Biochemist: This site mixes greasy side chains, including a tryptophan, with lysines and a glutamate. How does a nanobody cover the hydrophobic parts while accommodating the charges? The target is an archaeal DUF4258 domain-containing protein, possibly just one domain of it.

Target sequence: MIINEVSIRNPIKKKLRFKHGINEEEINEVLLNNKPIFKKSRGLYLSIGFKQKYLTIIFSYDKINKMANIITAYPSSKWQINLYKEMKK

Starting nanobody: QVQLQESGGGLVQAGGSLRLSCAASGRTFSIGSYGWFRQAPGTEREFVAAIDGYGVFTYYADSVKGRFTISIDKAKNTVYLQMNSLKPEDTAVYYCAAGRSHNFNGDFEYWGQGTQVTVSS

Here is the predicted structure of the unmutated complex.
Amino acid sequence: MIINEVSIRNPIKKKLRFKHGINEEEINEVLLNNKPIFKKSRGLYLSIGFKQKYLTIIFSYDKINKMANIITAYPSSKWQINLYKEMKK
Amino acid sequence: QVQLQESGGGLVQAGGSLRLSCAASGRTFSIGSYGWFRQAPGTEREFVAAIDGYGVFTYYADSVKGRFTISIDKAKNTVYLQMNSLKPEDTAVYYCAAGRSHNFNGDFEYWGQGTQVTVSS
Repeated sequence: MIINEVSIRNPIKKKLRFKHGINEEEINEVLLNNKPIFKKSRGLYLSIGFKQKYLTIIFSYDKINKMANIITAYPSSKWQINLYKEMKK
Repeated sequence: QVQLQESGGGLVQAGGSLRLSCAASGRTFSIGSYGWFRQAPGTEREFVAAIDGYGVFTYYADSVKGRFTISIDKAKNTVYLQMNSLKPEDTAVYYCAAGRSHNFNGDFEYWGQGTQVTVSS
């Protein structure tokens, strides 16, 4: 999968910052530069990636514009970090 | 506050199948992970399987890979563990667990009371 652009609507940006302490730059770095793992289910993509901390990022994907539309993100749980490490071996 | 109630345990012969259910109630919108753990007498509780709240990623202990399947029905707030090709070593109390999406420790916070699974040889 190729992601050229990340889109986060303002209400979601505020929620992520307030509830999870996650800013747009962290999401951009994980999805654009840090080669996260991805899986698709029921029209959504879930990703696990690392930049300073492990993030789980849920997004819908616009195939035409190669754009990830962010739905939510949060710090990854222990089992998700273990999954990431296992898949990167 | 989340409440978890397991069901579906029982006695089954080796090679058989059983499906466990875990009904979640309360503030389930904040749950990022569900999991199954098990504990046999005289042992520590061990991890069995986990699934995210959207049902996208799953993760399994090596001892159950290929035999057990975790799934979620988000509309019913119910998590399942399908257990196939059961062995006597799978005999344990099985616990449903849940953790919030913003939990910085990354661990499960809410636990059910457990359901007994007994696999006879």

Structural biologist: Every structure and binding outcome here is computed, not measured. Numbering runs sequentially along each chain, with no antibody scheme. At the start, the binder's CDR2 lies across the target's strands around Leu46 and reaches a helix bearing Trp79 and Leu83. CDR1 and CDR3 also meet that tryptophan.

Biochemist: Is the candidate with S30T, V56I and G99I predicted to bind worse than the start?

Structural biologist: No, better, so it becomes the working design. In CDR2, Ile56 keeps valine's contacts with target Lys39, Ser41 and Leu46 and adds Leu44. Thr30 in CDR1 makes no lasting contact, and Ile99 in CDR3 grazes target Ser77. Framework Lys65 loses its salt bridge to target Glu86. Extra hydrophobic packing may explain the gain, but no replacement is isolated.

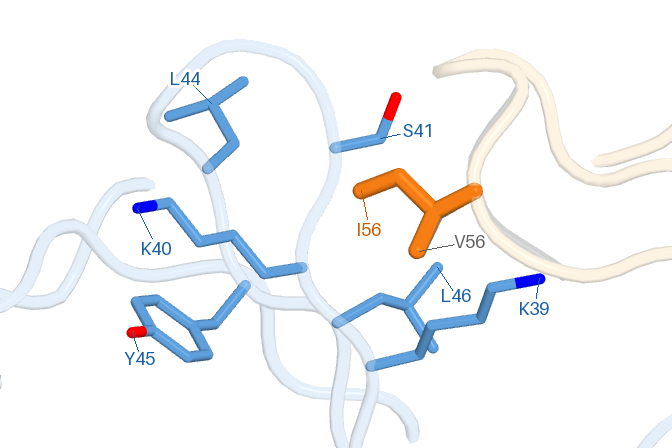
V56I, with the old side chain gray, the new one orange, and target residues including Lys39, Leu44 and Leu46 blue. The close-ups each come from a single predicted structure, whose polar contacts are dashed; the text goes by what most predictions agree on, which may be fewer bonds.

Biochemist: Can I order Y59K and expect to keep binding?

Structural biologist: No, predicted binding drops sharply. Tyr59 in CDR2 rests against target Trp79, Asn82 and Leu83 and hydrogen-bonds to Glu86. With lysine, no reliable complex emerges. Its charge might suit that glutamate, but a flexible chain probably cannot replace the ring's packing.

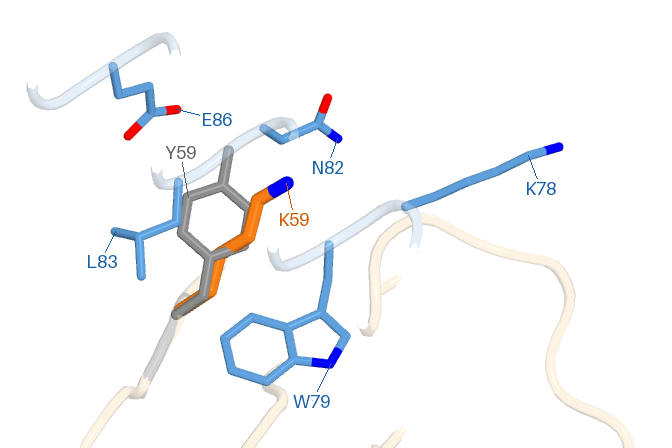
Y59K laid onto the earlier design's pose, near target Trp79, Leu83 and Glu86.

Biochemist: Is F57Y deleterious to modelled binding?

Structural biologist: Yes, severely so in the prediction. Phe57 in CDR2 sits among target Ile37, Phe38, Lys39, Leu46, Trp79 and Leu83, and the tyrosine variant has no dependable placement. I infer that this largely hydrophobic patch poorly repays stripping water from a hydroxyl.

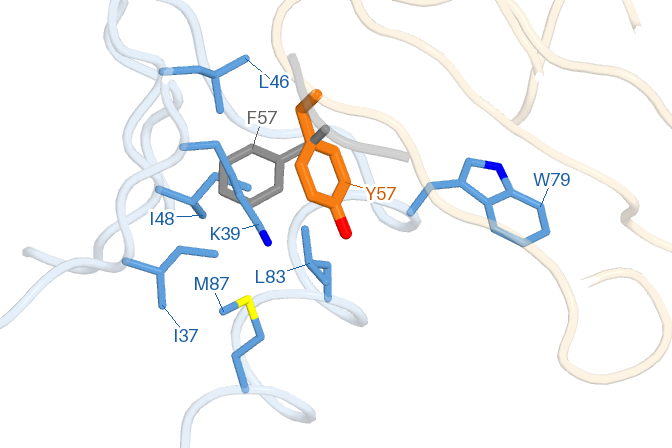
F57Y among target residues including Ile37, Leu46, Trp79 and Leu83.

Biochemist: Does G32D with G55F come out worse than the working design?

Structural biologist: Yes, predicted binding is far worse, and the docking is uncertain. Gly32 in CDR1 has a backbone hydrogen bond to target Tyr74, while Gly55 in CDR2 brushes target Ser41. Replacing either glycine could crowd or reshape a loop, but I cannot separate them.

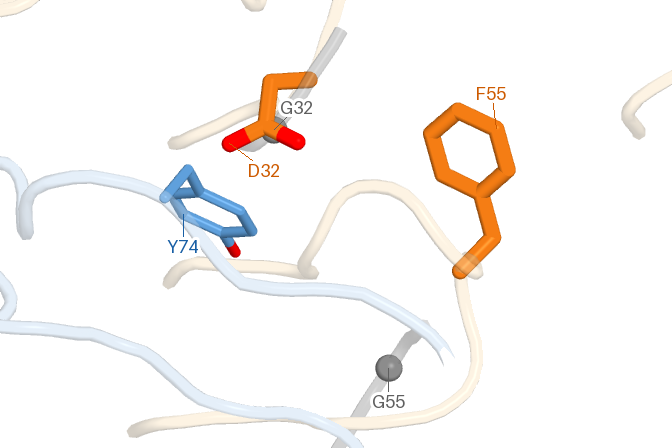
G32D and G55F with target Tyr74.

Biochemist: Could I order D107E with F108Y without worrying?

Structural biologist: No, binding is expected to fall steeply. In CDR3, Asp107 forms a salt bridge with target Lys78, and Phe108 lies against target Trp79. Both replacements look conservative, yet with a longer acid and an added hydroxyl the binder finds no convincing position.

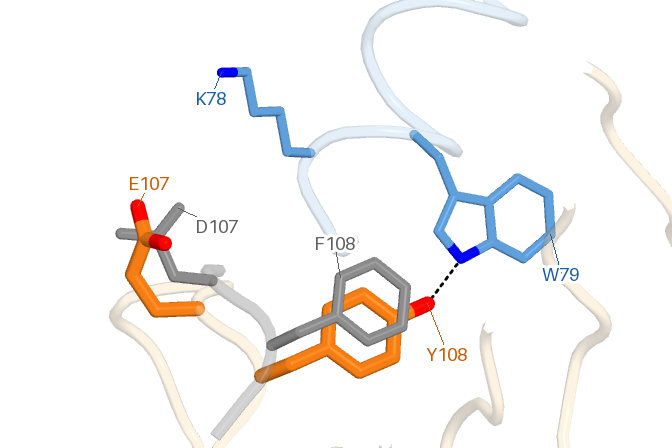
D107E and F108Y beside target Lys78 and Trp79.

Biochemist: Is Y54R with F104L deleterious?

Structural biologist: Yes, the computed loss is large. Tyr54 in CDR2 covers target Leu44 and Ile58, and Phe104 in CDR3 meets target His20 and Pro75. The candidate removes both rings and brings charge to a hydrophobic patch. Either could matter, and there is no trustworthy pose to inspect.

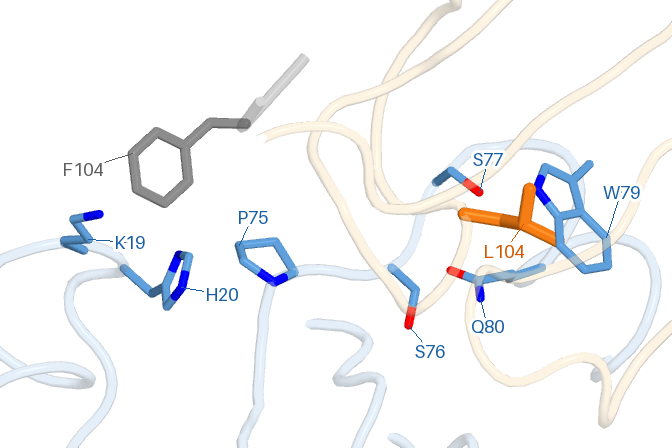
F104L laid onto the earlier design's pose, near target His20 and Pro75.

Biochemist: Is the N105D, D107E and F108W candidate worse than the working design?

Structural biologist: Yes, far worse in predicted binding, with no settled arrangement. Binder Asn105 only skims target Lys78, the salt-bridge partner of binder Asp107. Another acid there sounds attractive, while a bulkier ring at 108 might crowd target Trp79, but the individual effects are unresolved.

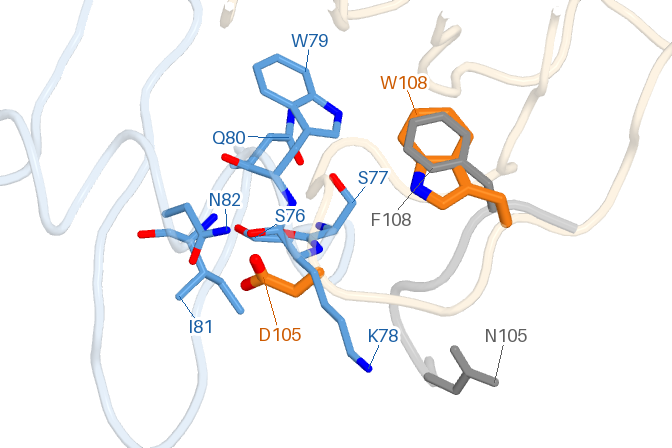
N105D and F108W laid onto the earlier design's pose, around target Lys78 and Trp79.

Biochemist: Can I order Y59H without expecting a loss?

Structural biologist: Yes, binding is predicted to improve, and it joins the working design. His59 keeps a ring against target Trp79 and Leu83, giving up tyrosine's contacts with Asn82 and Glu86. Elsewhere, contacts shift both ways: binder Ser33 gains a hydrogen bond to target Ser77, and binder Tyr54 trades target Leu44 for Ile71. The smaller ring may let the loops settle better.

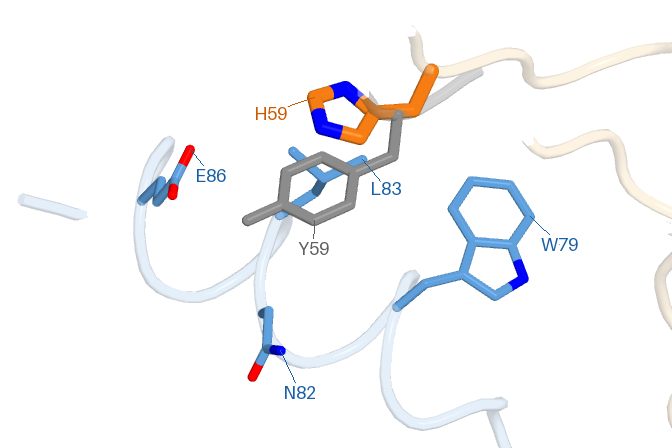
Y59H with target Trp79, Asn82, Leu83 and Glu86.

Biochemist: Does D52Y harm modelled binding?

Structural biologist: Yes, the predicted damage is large. Asp52 in CDR2 touches target Leu46. Tyrosine also reaches Trp79, but the binder shifts, and CDR1 loses its hydrogen bonds to target Tyr74, Ser77 and Trp79. The added bulk seems to gain local contact at the neighbouring loop's expense.

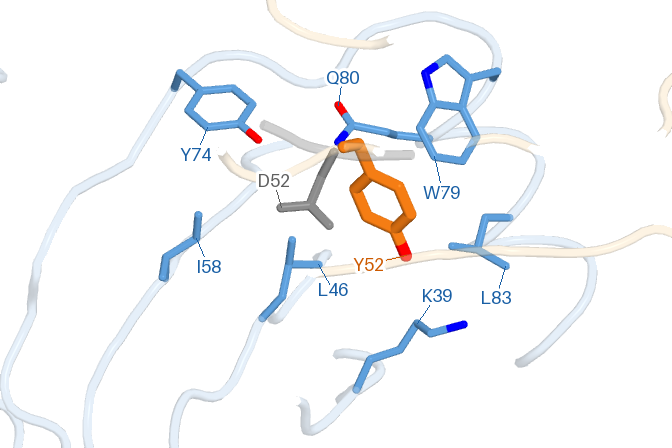
D52Y near target Leu46, Tyr74 and Trp79.

Biochemist: Is G53Q with F108M worse than the working design?

Structural biologist: Yes, computed binding is much worse, with no reliable pose. Gly53 in CDR2 lies just within reach of target Tyr74, so glutamine may lack room. Methionine at 108 also removes the ring facing target Trp79. Either could be responsible.

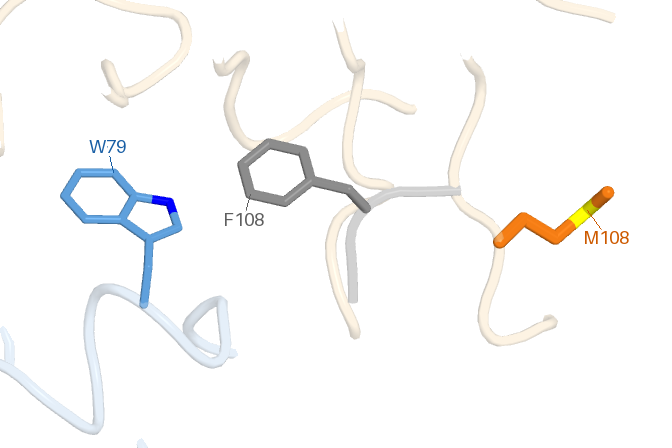
F108M laid onto the earlier design's pose, beside target Trp79.

Biochemist: Is it safe to order D52R, F104H and N105W together?

Structural biologist: No, expect a large drop in binding. Binder Asp52 contacts target Leu46, whereas Phe104 and Asn105 only graze target Lys53 and Lys78, respectively. The candidate cannot be placed with confidence. Crowding at 52 would fit the tyrosine result, although arginine also reverses the charge and has two companions.

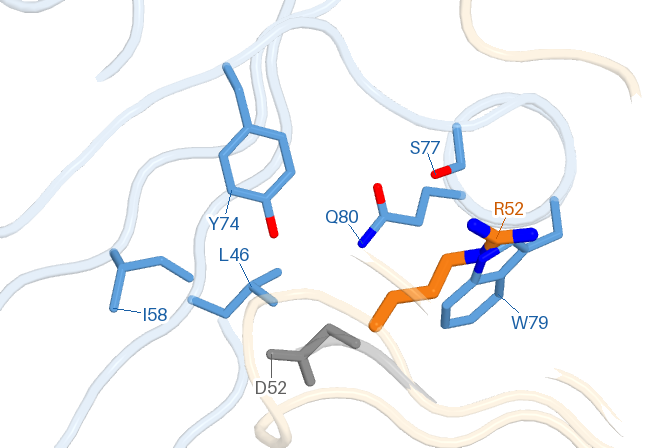
D52R laid onto the earlier design's pose, near target Leu46, Tyr74 and Trp79.

Biochemist: Is F57L deleterious?

Structural biologist: No, it is predicted to be advantageous, and it is carried forward. Leu57 retains target Lys39, Leu46, Trp79 and Leu83 while letting go of Ile48 and Gln80. Binder Ser33 also loses its bond to target Ser77. Those losses do not explain the gain, though a smaller nonpolar side chain may fit more comfortably.

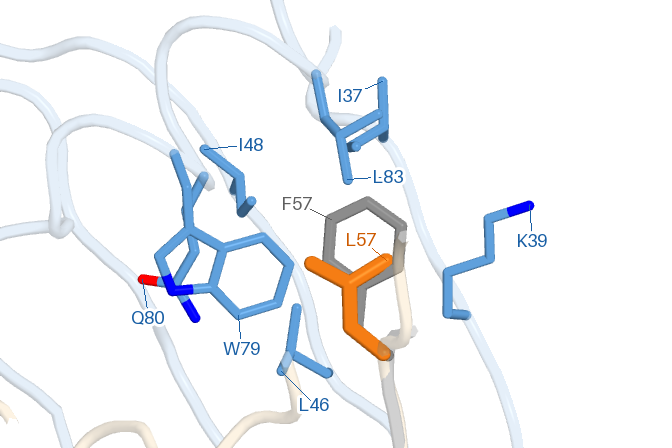
F57L among target residues including Lys39, Leu46, Trp79 and Leu83.

Biochemist: Is H59F worse than this working design?

Structural biologist: Yes, far worse by prediction. His59 lies against target Trp79 and Leu83, but Phe59 meets target Lys39 and Leu46 instead. Since histidine and tyrosine both stay on the helix and lysine fares badly, I suspect this position prefers a ring with a polar group.

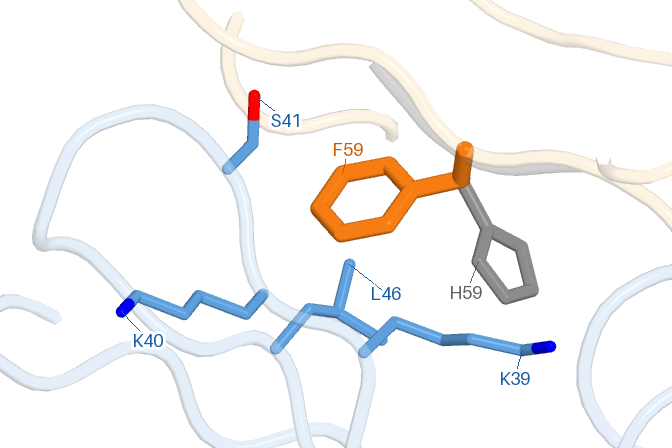
H59F with the old binder laid onto the new pose, near target Lys39 and Leu46.

Biochemist: Can I order D107E alone without worrying?

Structural biologist: Yes, modelled binding holds steady. Glutamate preserves aspartate's packing and salt bridge with target Lys78, and the working design keeps Asp107. This suggests that the earlier losses involving D107E owe more to its companions, although the background has since changed.

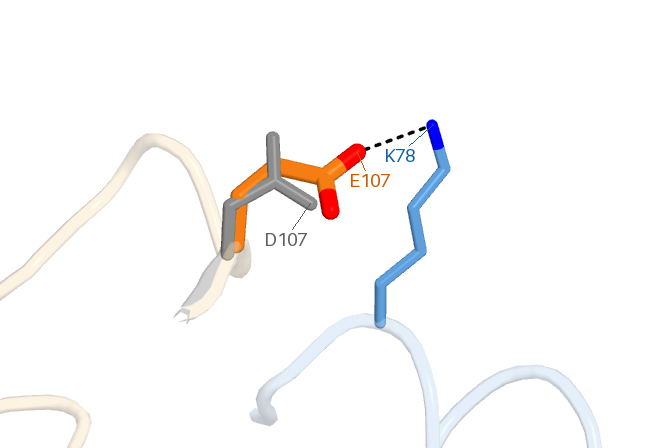
D107E beside target Lys78.

Biochemist: Is the combination of G32A, H59Y and F104K deleterious?

Structural biologist: No, it is predicted to be neutral, and it is not adopted. Ala32 exchanges glycine's backbone hydrogen bond to target Tyr74 for packing. Tyr59 keeps target Trp79 and Leu83 and regains the bond to Glu86. Lys104 brushes target His20 and Pro75, where Phe104 now has no stable contact. Opposing effects could be cancelling.

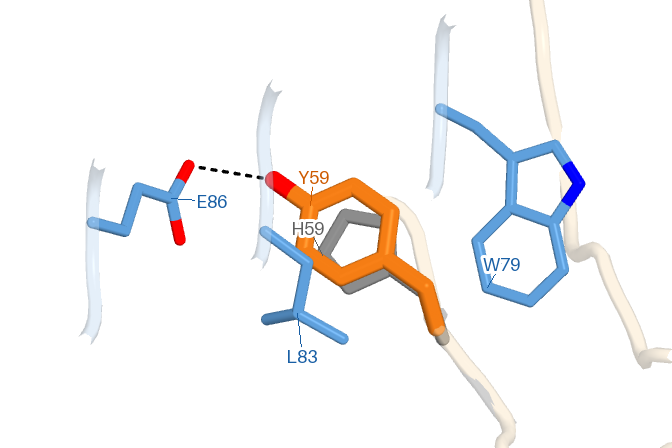
H59Y with target Trp79, Leu83 and Glu86.

Biochemist: Is Y54F worse than the working design?

Structural biologist: No, their predicted binding is comparable, and Tyr54 stays. Both rings cover target Ile58, Ile71 and Thr72, so the hydroxyl appears to contribute little on these strands.

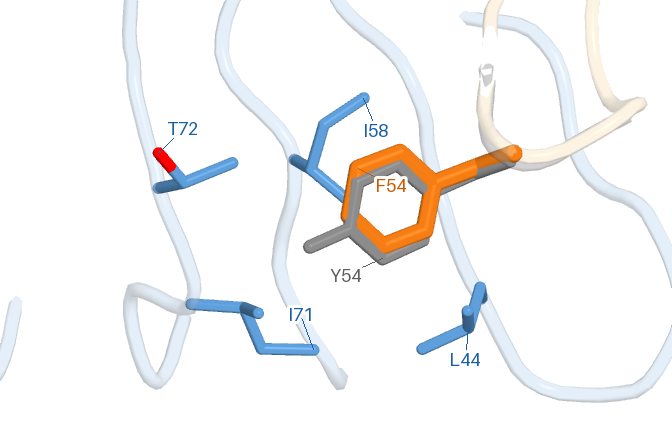
Y54F with target Leu44, Ile58, Ile71 and Thr72.

Biochemist: Can I order G32L with S101E and expect to keep binding?

Structural biologist: Yes, binding is expected to improve, and both enter the working design. Leu32 leans on target Tyr74 in place of glycine's backbone hydrogen bond. In CDR3, Ser101 touches that same tyrosine, whereas Glu101 forms a salt bridge with target Lys19 and contacts His20. Both the packing and the charge pairing could help, so neither gets sole credit.

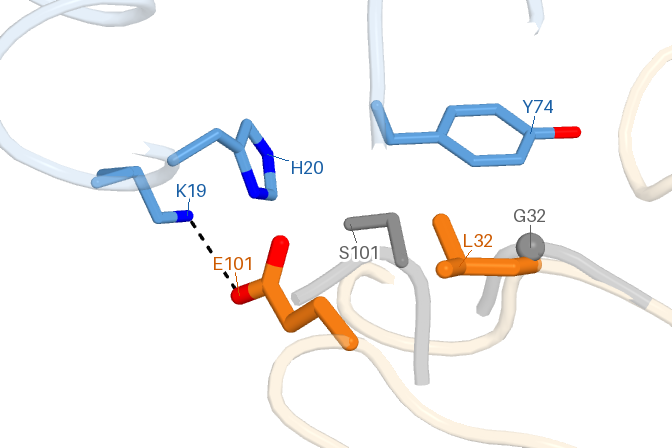
G32L and S101E with target Lys19, His20 and Tyr74.

Biochemist: Is I99T with G106K deleterious?

Structural biologist: Yes, predicted binding suffers greatly. In CDR3, Ile99 lightly touches target Ser77 and Trp79, and Gly106 makes a backbone-to-backbone hydrogen bond with target Lys78. Neither replacement holds a contact. The binder shifts, and CDR1 loses contacts with target Tyr74 and Trp79. Glycine may permit a backbone shape that lysine disfavors, though threonine could contribute too.

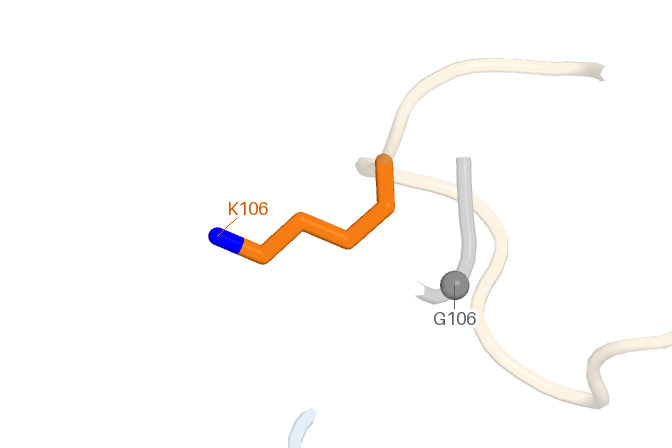
G106K with the old binder laid onto the new pose and no target residue close enough to draw.

Biochemist: Which design comes out best overall?

Structural biologist: The one carrying S30T, G32L, V56I, F57L, Y59H, G99I and S101E. Its predicted binding is far better than the start's, and its interface is modelled with confidence.

Final sequence: QVQLQESGGGLVQAGGSLRLSCAASGRTFTILSYGWFRQAPGTEREFVAAIDGYGILTHYADSVKGRFTISIDKAKNTVYLQMNSLKPEDTAVYYCAAIREHNFNGDFEYWGQGTQVTVSS

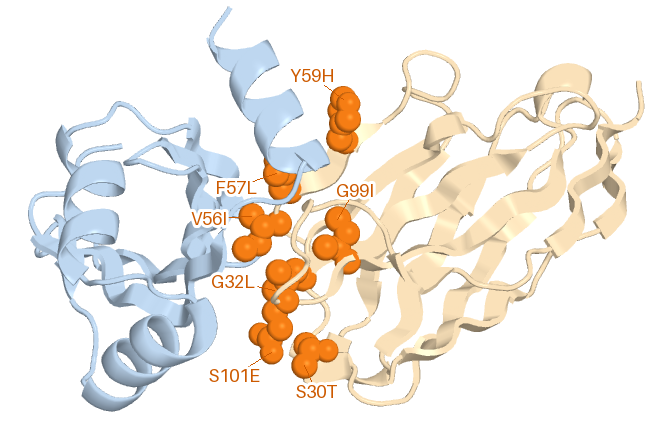
The whole final complex, with the target pale blue, the binder pale orange and side chains that differ from the start as orange spheres.

Biochemist: So what does this target want from a binder?

Structural biologist: The predictions favor a closely fitted hydrophobic centre supplied by CDR2. That means a ring at 54 over target Ile58 and Ile71, isoleucine at 56 beside target Leu44 and Leu46, and leucine at 57 between strands and helix. At 59 they favor a polar ring, especially histidine, against target Trp79 and Leu83. Binder Ser33, Ala50 and Phe108 complete the surroundings of that tryptophan.

Around the centre, the favored design pairs acids at 101 and 107 with target Lys19 and Lys78, lays Leu32 on target Tyr74, and keeps the backbone hydrogen bond of Gly106. Support for the choices at 32, 56 and 101 comes only from combined replacements.

The predictions argue against tyrosine at 52 or 57, and against lysine or phenylalanine at 59. More tentatively, they favor leaving Phe108 and the glycines at 53, 55 and 106 alone, since every candidate changing them fares much worse, though always alongside other replacements.